# A nanobody against a bacterial nucleotidyltransferase

The target is a bacterial nucleotidyltransferase.

Target sequence: MSNDIRWQQRFFNYQKALKQLKAGVDLSAQRELSLLEKQGIIQAFEYTHELAWKTMKDFLDYKGSTEQIYGSKDATRQAFLMGLIAHGEDWMRMILSRNLTSHTYDEKTVEEIVNEVLGNYSFRFEELEQKLSTLLKEESL

Starting nanobody, numbered sequentially rather than by an antibody scheme: EVQLVESGGGVVQPGGSLRLSCVASRINFSFQMIAWYRQTPGNQRDWLATILSDGRALYADSVKGRFTVSRDNAKNTVYLQMNSLRPEDTALYYCRDQIHGYWGQGTLVTVSS

Co-folded model of the target and the binder:
């Protein structure tokens, strides 16, 4: 059957982005990362977060949500209310971290964001991936 | 500031077992990613194993199958269970917070007959 459903196509790209981010997490589990590698973690976080909230938006639209979603904050709020994600405070903090990456790449800010990605945000993305994987399987039945 | 403290080292015969502990000094410190390393004289510290906050564990090939890392969040403690110990496992063993770079002081393991 065709994969023309928008949220499912974006979810596939989300899974690919998350795989790259998790490779960075696994590397950090084995050794200290270089500054260049930390910047790569930041970029992987940015891309993964963009795909995450857009996939949440596409899913909610597909399920007939009547709420207008104008950006990542709206998508995050509605996804939390509908039980698609937990830990709403962590997801809201991702939005703040994402905004910081748009304004500066000084070493202190890079370190702080990388620490949050490795110790927190990556697990939130994995939880979303598992939730959407379950919902995808339910759709195929 | 966080200090990590290892314990459980000692002298054991080849084939024996030891369990090492790593405790954080602050009760509110959440162990996100704690690794075990070891060091022999004249060498760099070698990575052995890491446990993540969700319980997932990674192992170096040299210890896979013999060492098991685990956590007890209620005690804010990470463990390294070492089985089938060999003389080449003799080393100073450290835990490290992989997120923030904090090291413990180390606990000595000696494997000899």
């Amino acid at each position: 059957m065709s994969n023309d459903i928008r949220w499912q196509q974006r979810f596939f790209n989300y899974q690919k982005a998350l795989k790259q981010l998790k490779a960075g997490v696994d590397l950090s589990a084995q050794r200290e990362l270089s500054l260049l590698e930390k910047q790569g973690i930041i970029q992987a976080f940015e891309y993964t977060h963009e795909l995450a909230w857009k996939t949440m938006k596409d899913f909610l639209d597909y399920k007939g949500s009547t709420e207008q979603i104008y950006g990542s904050k709206d998508a995050t709020r509605q996804a939390f209310l509908m039980g698609l994600i937990a830990h709403g405070e962590d997801w809201m903090r991702m939005i703040l971290s994402r905004n910081l990456t748009s304004h500066t790449y000084d070493e202190k800010t890079v370190e702080e964001i990388v620490n949050e990605v490795l110790g927190n945000y990556s697990f939130r993305f994995e939880e979303l991936e598992q939730k959407l994987s379950t919902l995808l399987k339910e759709e195929s039945l | 500031e966080v200090q990590l403290v290892e314990s459980g080292g000692g002298v054991v015969q080849p084939g024996g077992s030891l369990r090492l502990s790593c405790v954080a000094s602050r009760i509110n410190f959440s162990f996100q990613m704690i690794a075990w390393y070891r060091q022999t004289p004249g060498n760099q510290r070698d990575w052995l194993a890491t446990i993540l906050s969700d319980g997932r564990a990674l192992y170096a090939d040299s210890v896979k199958g013999r060492f098991t890392v685990s956590r007890d969040n209620a005690k804010n403690t990470v463990y390294l269970q070492m089985n089938s110990l060999r003389p080449e496992d003799t080393a100073l063993y450290y835990c490290r917070d992989q997120i923030h770079g904090y090291w413990g002081q180390g606990t000595l393991v000696t494997v000899s007959s």

All structures and binding outcomes here are a model's predictions, not measurements.

## The CDR1 and CDR2 edges

The first variant, F31R+L58Y, is predicted to improve binding and becomes the template, the design on which further changes are made. In the nanobody's CDR1, F31 has no lasting contact with the target. Arginine there forms salt bridges with target D90 and E116 and rests against N120, although it also approaches the positive charge of target R93. In CDR2, Y58 keeps leucine's contacts with target D26 and A29 and adds a hydrogen bond to D26.

Elsewhere, nanobody Q98 gains packing against target A29, and nanobody Q32 loses touch with target G119. Both changes add plausible polar interactions, so neither can take sole credit.

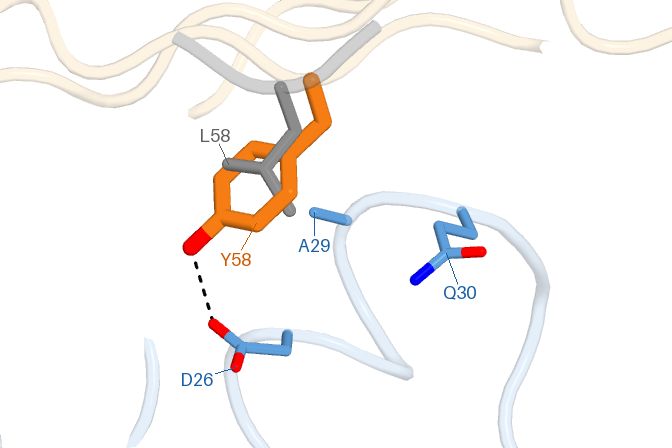
L58Y beside target D26, A29 and Q30, with the old side chain in gray, the new one in orange and target residues in blue. These views use one predicted model apiece and draw its polar contacts as dashes; the text follows the consensus of the predictions, so the two can differ.

With R56Y+Y58F+I99F, predicted affinity decreases sharply, and the template is kept. In the template, nanobody R56 forms a salt bridge with target E126 while lying near target K22, and I99 of CDR3 sits against target N115 and L118. The variant removes the charge at 56 and the hydroxyl at 58, and puts a larger ring at 99. It cannot be placed reliably on the target, so its contacts do not reveal which change does the harm.

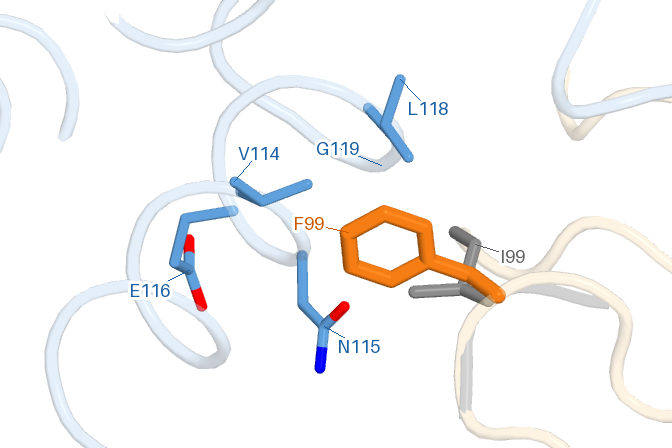
I99F near target V114, N115, E116, L118 and G119, with the variant laid onto the template's pose.

M33F+D54T+R56P is expected to reduce affinity greatly and is set aside. Nanobody M33 touches target A29, whereas phenylalanine at 33 meets target V25 and F123 instead. Threonine at 54 preserves the contact with target F123 and removes a negative charge near target E126. Proline at 56 gives up the salt bridge to E126 and finds no other partner. That loss, along with proline's constraint on the backbone, may outweigh the new aromatic contacts, but the changes are not separated here.

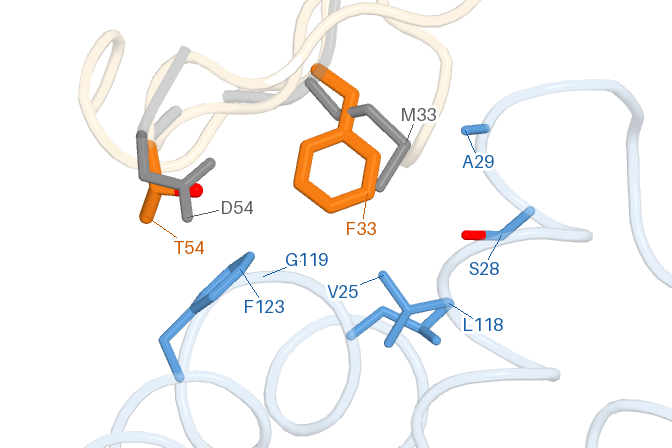
M33F and D54T among target V25, S28, A29, L118, G119 and F123.

## Around target F123 and the nearby charges

S53P leaves predicted affinity about where it was. Nanobody S53 only grazes target F123, while proline lies against both F123 and G119. A small nonpolar ring seems to fit this surface, but the extra contact brings no clear gain, and the template keeps its serine.

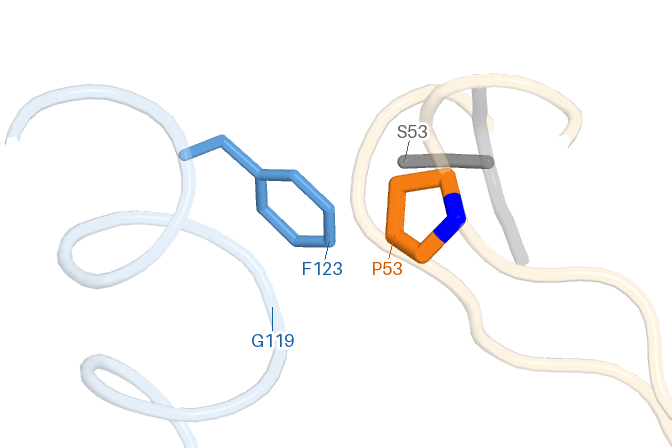
S53P next to target G119 and F123.

D54N also has little predicted effect on binding and is not adopted. Both side chains touch target F123, and the neutral amide removes the close approach of two negative charges, nanobody D54 and target E126. That repulsion may cost little in this template, where nanobody R56 pairs with E126 and could offset it.

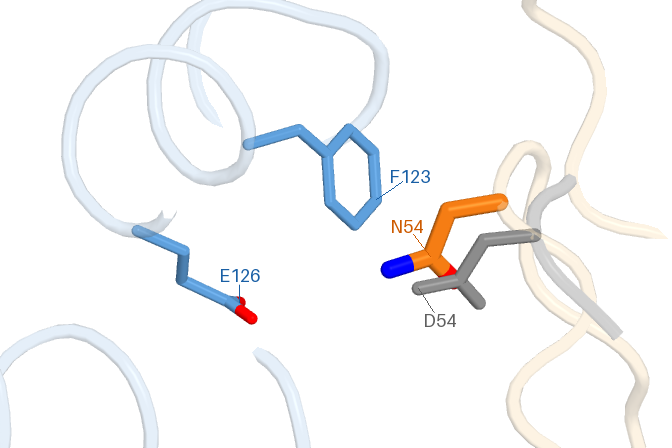
D54N beside target F123 and E126.

R31Q+R56L+Q98Y is predicted to impair binding severely, so the template stands. The changes remove the arginines that pair with target D90, E116 and E126. They also replace nanobody Q98, which hydrogen-bonds to the backbone of target S28 and A29, with a bulky ring that is unlikely to reproduce that geometry. No dependable binding arrangement emerges, and any of these losses could contribute.

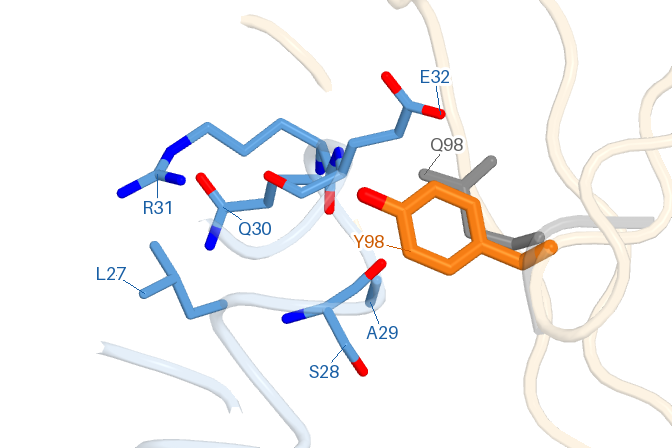
Q98Y near target L27, S28, A29, Q30, R31 and E32, with the variant superimposed on the template's pose.

R56Y on its own is expected to reduce affinity and is dropped. Tyrosine escapes the like charge of target K22, but it forfeits the salt bridge to target E126 and makes no persistent contact of its own. A new hydrogen bond from nanobody S53 to the backbone of target G119 does not make up the difference. The arginine's ion pair appears to be worth more than its nearness to K22 costs, which may partly explain the losses in the earlier variants that replace it.

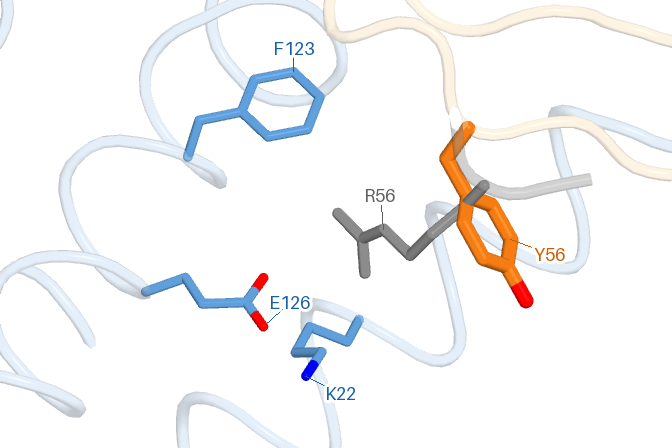
R56Y with target K22, F123 and E126.

For R31E+S53P, predicted affinity is essentially unchanged, and the template is again retained. Reversing the charge at nanobody position 31 swaps its partners. Glutamate gives up the salt bridges to target D90 and E116 and now faces D90 as a like charge, but it pairs with target R93, hydrogen-bonds to N120 and touches G119. Nanobody P53 rests against target F123.

Since S53P alone is neutral, the charge reversal is probably close to neutral too. A target patch that carries both acids and a base can offer a partner to either sign.

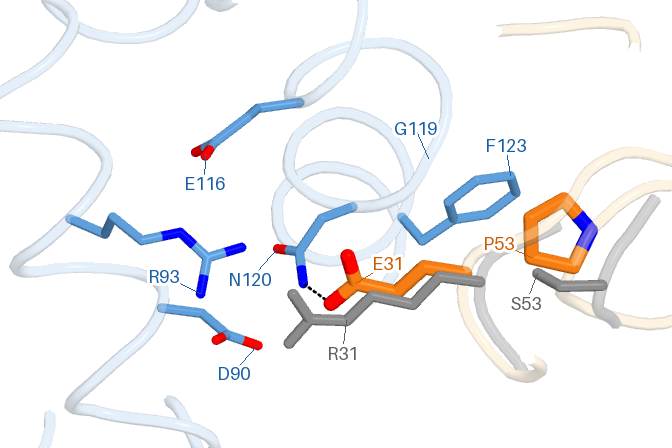
R31E and S53P with target D90, R93, E116, G119, N120 and F123.

## Around target D26 and A29

S53P+Y58L is expected to enhance affinity, and this variant becomes the template. Nanobody P53 contacts target G119 and F123. Position 58 returns to its original leucine, which still touches target D26 but lacks tyrosine's hydrogen bond to it and, in this model, the contact with A29. Meanwhile nanobody R56 leaves target E126 and the vicinity of K22 to form a salt bridge with D26, as it does in the starting design.

Because proline alone makes no clear difference, the gain points to Y58L, at least when P53 is present. One reading is that Y58 competes with R56 for target D26, so giving up a hydrogen bond lets the arginine make a better ion pair.

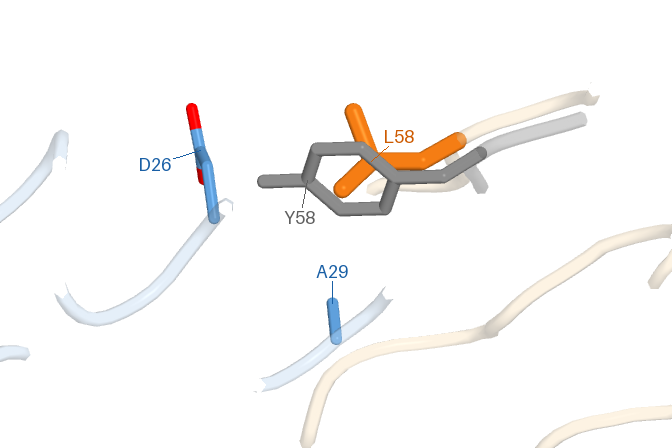
Y58L beside target D26 and A29.

With T50M, predicted affinity decreases steeply, and the change is discarded. Nanobody T50 sits against target A29 and hydrogen-bonds to its backbone. Methionine is longer and has no hydroxyl, and the variant has no well-defined position on the target. The likely reason is that this close approach needs a short polar side chain.

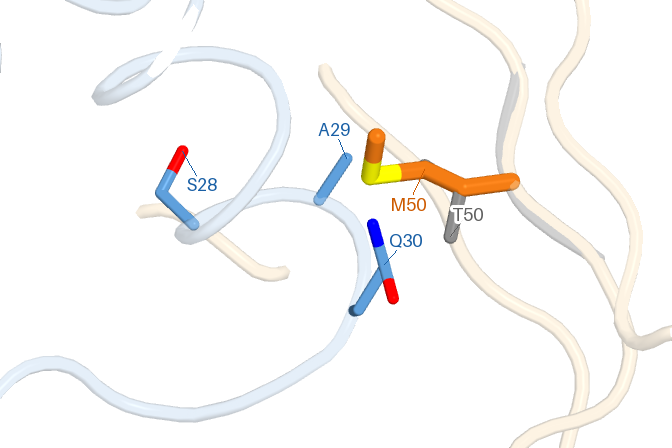
T50M near target S28, A29 and Q30, with the variant overlaid on the template's pose.

M33A+I99L is predicted to impair binding greatly and is not carried forward. In the template, nanobody M33 touches target A29, and nanobody I99 lies against target N115 and L118. Alanine removes most of the first side chain, while leucine keeps the size of the second but moves its branch point. The modelled complex is too uncertain to show whether lost volume, altered shape or both are responsible.

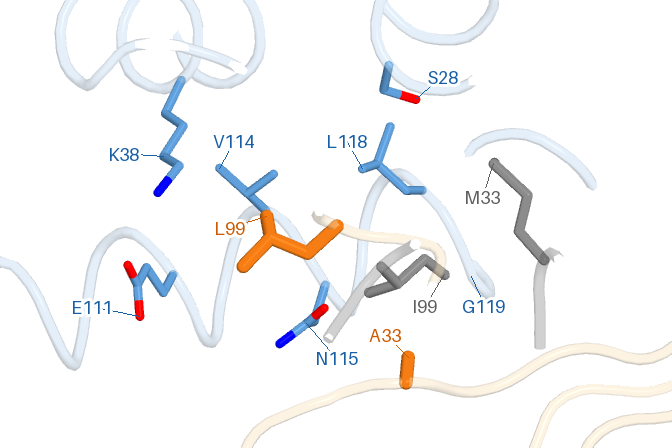
I99L and M33A with target S28, K38, E111, V114, N115, L118 and G119.

D54L+R56Y is expected to reduce affinity by a wide margin, leaving the template in place. Both new side chains contact target F123, and leucine removes the negative charge beside target E126, but the salt bridge from nanobody R56 to target D26 is gone. More nonpolar contact with F123 apparently cannot replace that pair. This agrees with the result for R56Y alone, though leucine may add a cost of its own.

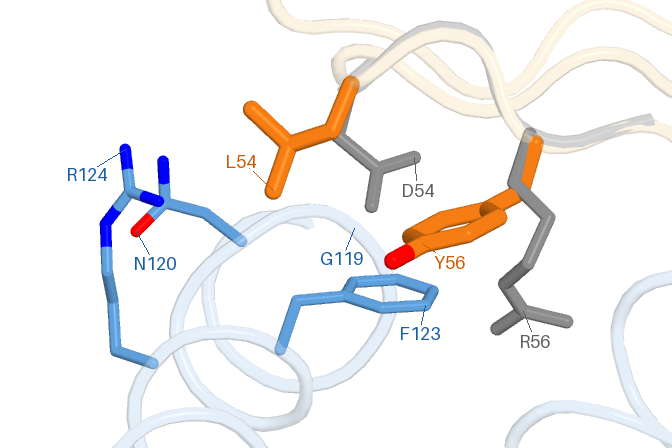
D54L and R56Y near target G119, N120, F123 and R124, with the template nanobody laid onto the variant's pose.

T50I+Q98N brings a large decrease in predicted affinity and is also set aside. Nanobody T50 and Q98 both touch target A29 and hydrogen-bond to its backbone. Isoleucine keeps threonine's branching but lacks its hydroxyl, and asparagine keeps glutamine's amide on a shorter arm. Both bonds could therefore be lost, although without a trustworthy placement of the variant this remains an inference.

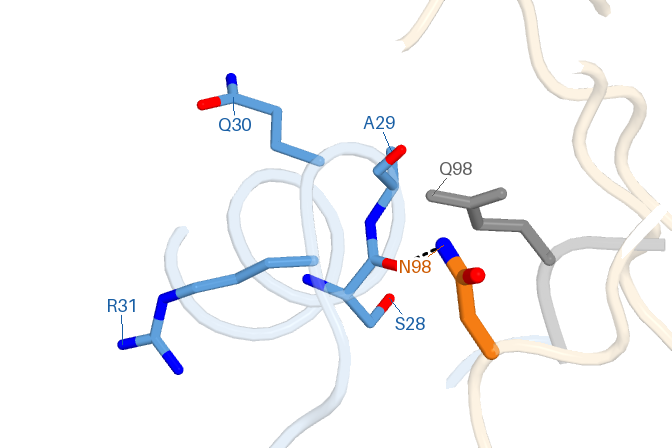
Q98N beside target S28, A29, Q30 and R31.

## The CDR2 surface and the rim of the interface

L52M+R56S is predicted to impair binding, and the template is unchanged. Methionine at 52 keeps leucine's contact with target F123 and also reaches target A29, while nanobody Q98 loses its packing against A29. Serine at 56 makes no sustained contact in place of the salt bridge to target D26. The missing arginine is again the likeliest cause, but methionine is not tested separately.

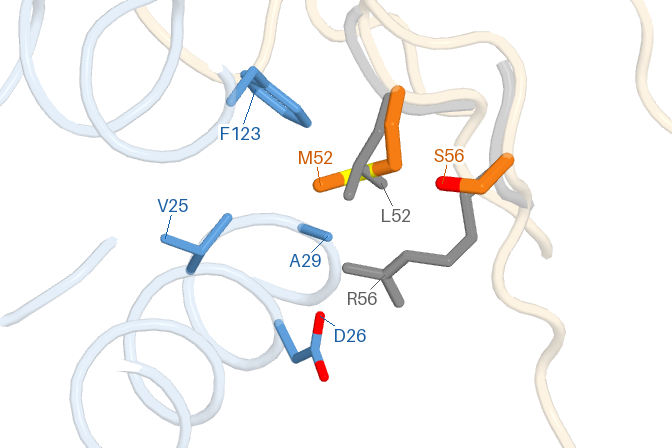
L52M and R56S among target V25, D26, A29 and F123.

D54N, made this time on the template carrying P53 and L58, increases predicted affinity and is adopted. As before, asparagine keeps the contact with target F123 and removes the like charge near target E126. Nanobody L58 also regains its contact with target A29.

The difference from the earlier neutral result may lie with nanobody R56. Now paired with target D26, it no longer offsets E126, so an acid at 54 would cost more and its removal would matter more. A change that is neutral in one setting can be worth repeating once its neighbors have moved.

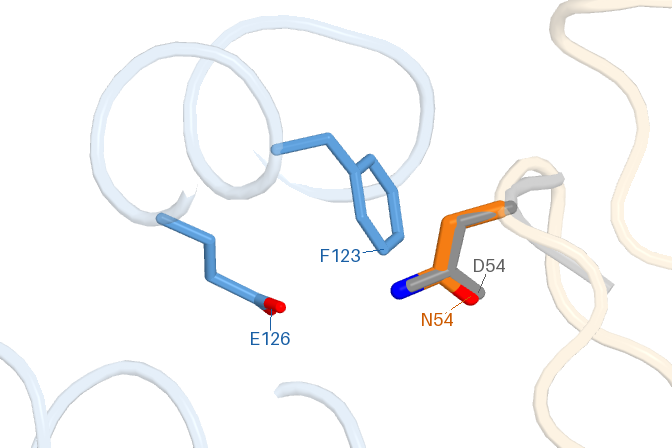
D54N next to target F123 and E126.

S30R+Q32S+H100L is predicted to improve binding, and all three changes enter the template. Nanobody positions 30 and 32 have no stable contact with the target before or after, and position 100 only brushes target N115 as either histidine or leucine. The contacts do not explain the gain, and no single change can be credited.

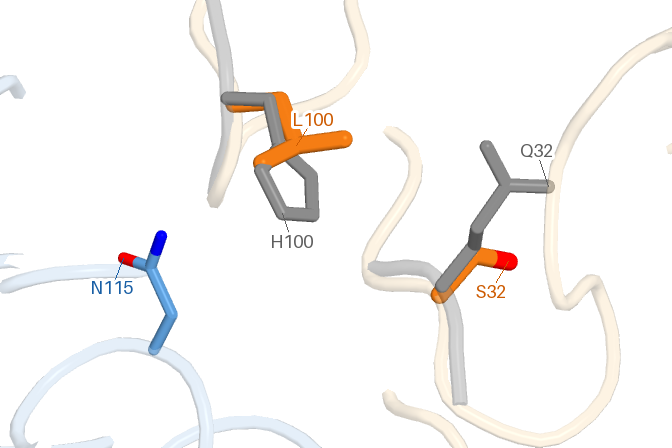
H100L and Q32S shown with target N115.

L58S is expected to reduce affinity, so leucine stays. Nanobody L58 lies against target D26 and A29, whereas serine only just reaches A29. Nanobody Q98 also loses its hydrogen bond to the backbone of target S28. Leucine's bulk probably both covers this part of the target helix and helps seat the nanobody for its backbone hydrogen bonds.

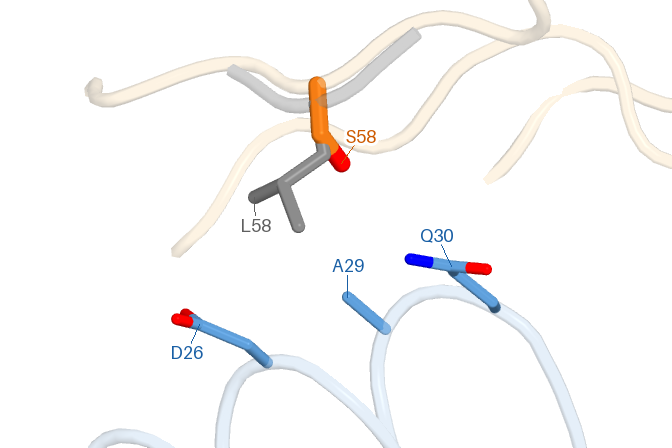
L58S beside target D26, A29 and Q30.

## The interface as a whole

The best design carries S30R+F31R+Q32S+S53P+D54N+H100L relative to the starting nanobody. Its predicted affinity is far higher than at the start, and its interface is modelled with confidence.

Best design: EVQLVESGGGVVQPGGSLRLSCVASRINFRRSMIAWYRQTPGNQRDWLATILPNGRALYADSVKGRFTVSRDNAKNTVYLQMNSLRPEDTALYYCRDQILGYWGQGTLVTVSS

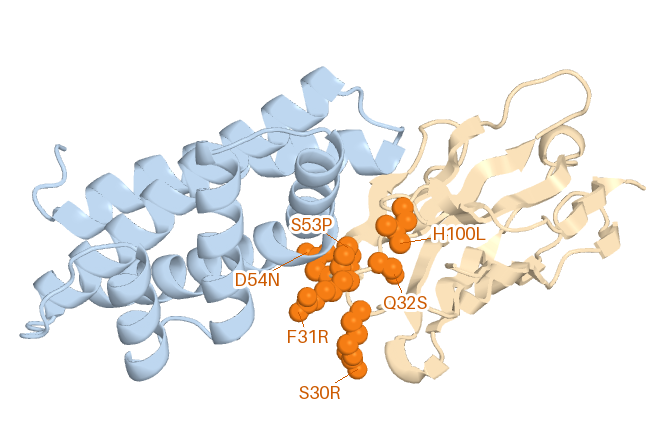
The whole complex, with the target in pale blue, the nanobody in pale orange and the side chains that differ from the start as orange spheres.

The predictions favor a binder that grips the exposed backbone at the end of the target helix containing S28 and A29. Nanobody W47, T50 and Q98 all hydrogen-bond to this backbone, while M33 and L58 enclose target A29. The preferred pattern is a short hydroxyl side chain at 50, a full-length glutamine at 98 and a medium-sized nonpolar residue at 58. Nanobody I99 adds nonpolar contact with target N115 and L118, and nanobody R96 pairs with target E32. The evidence for M33, Q98 and I99 comes only from combined changes, and W47 and R96 are never varied.

Around target F123, the predictions favor close packing by nanobody L52, P53 and N54, with a neutral amide at 54 that, in the best design, hydrogen-bonds to target E126. They consistently favor arginine at 56, preferably paired with target D26, since every variant that replaces it has lower predicted affinity. Nanobody position 31 appears more tolerant, finding target D90 as arginine or target R93 as glutamate.

The changes to avoid, on these predictions, are removing the charge at 56, putting a larger nonpolar residue at 50, shrinking 58 to serine, and leaving an uncompensated acid beside target E126. New aromatic contacts or hydrogen bonds appear to be a poor trade when they displace the salt bridge to target D26.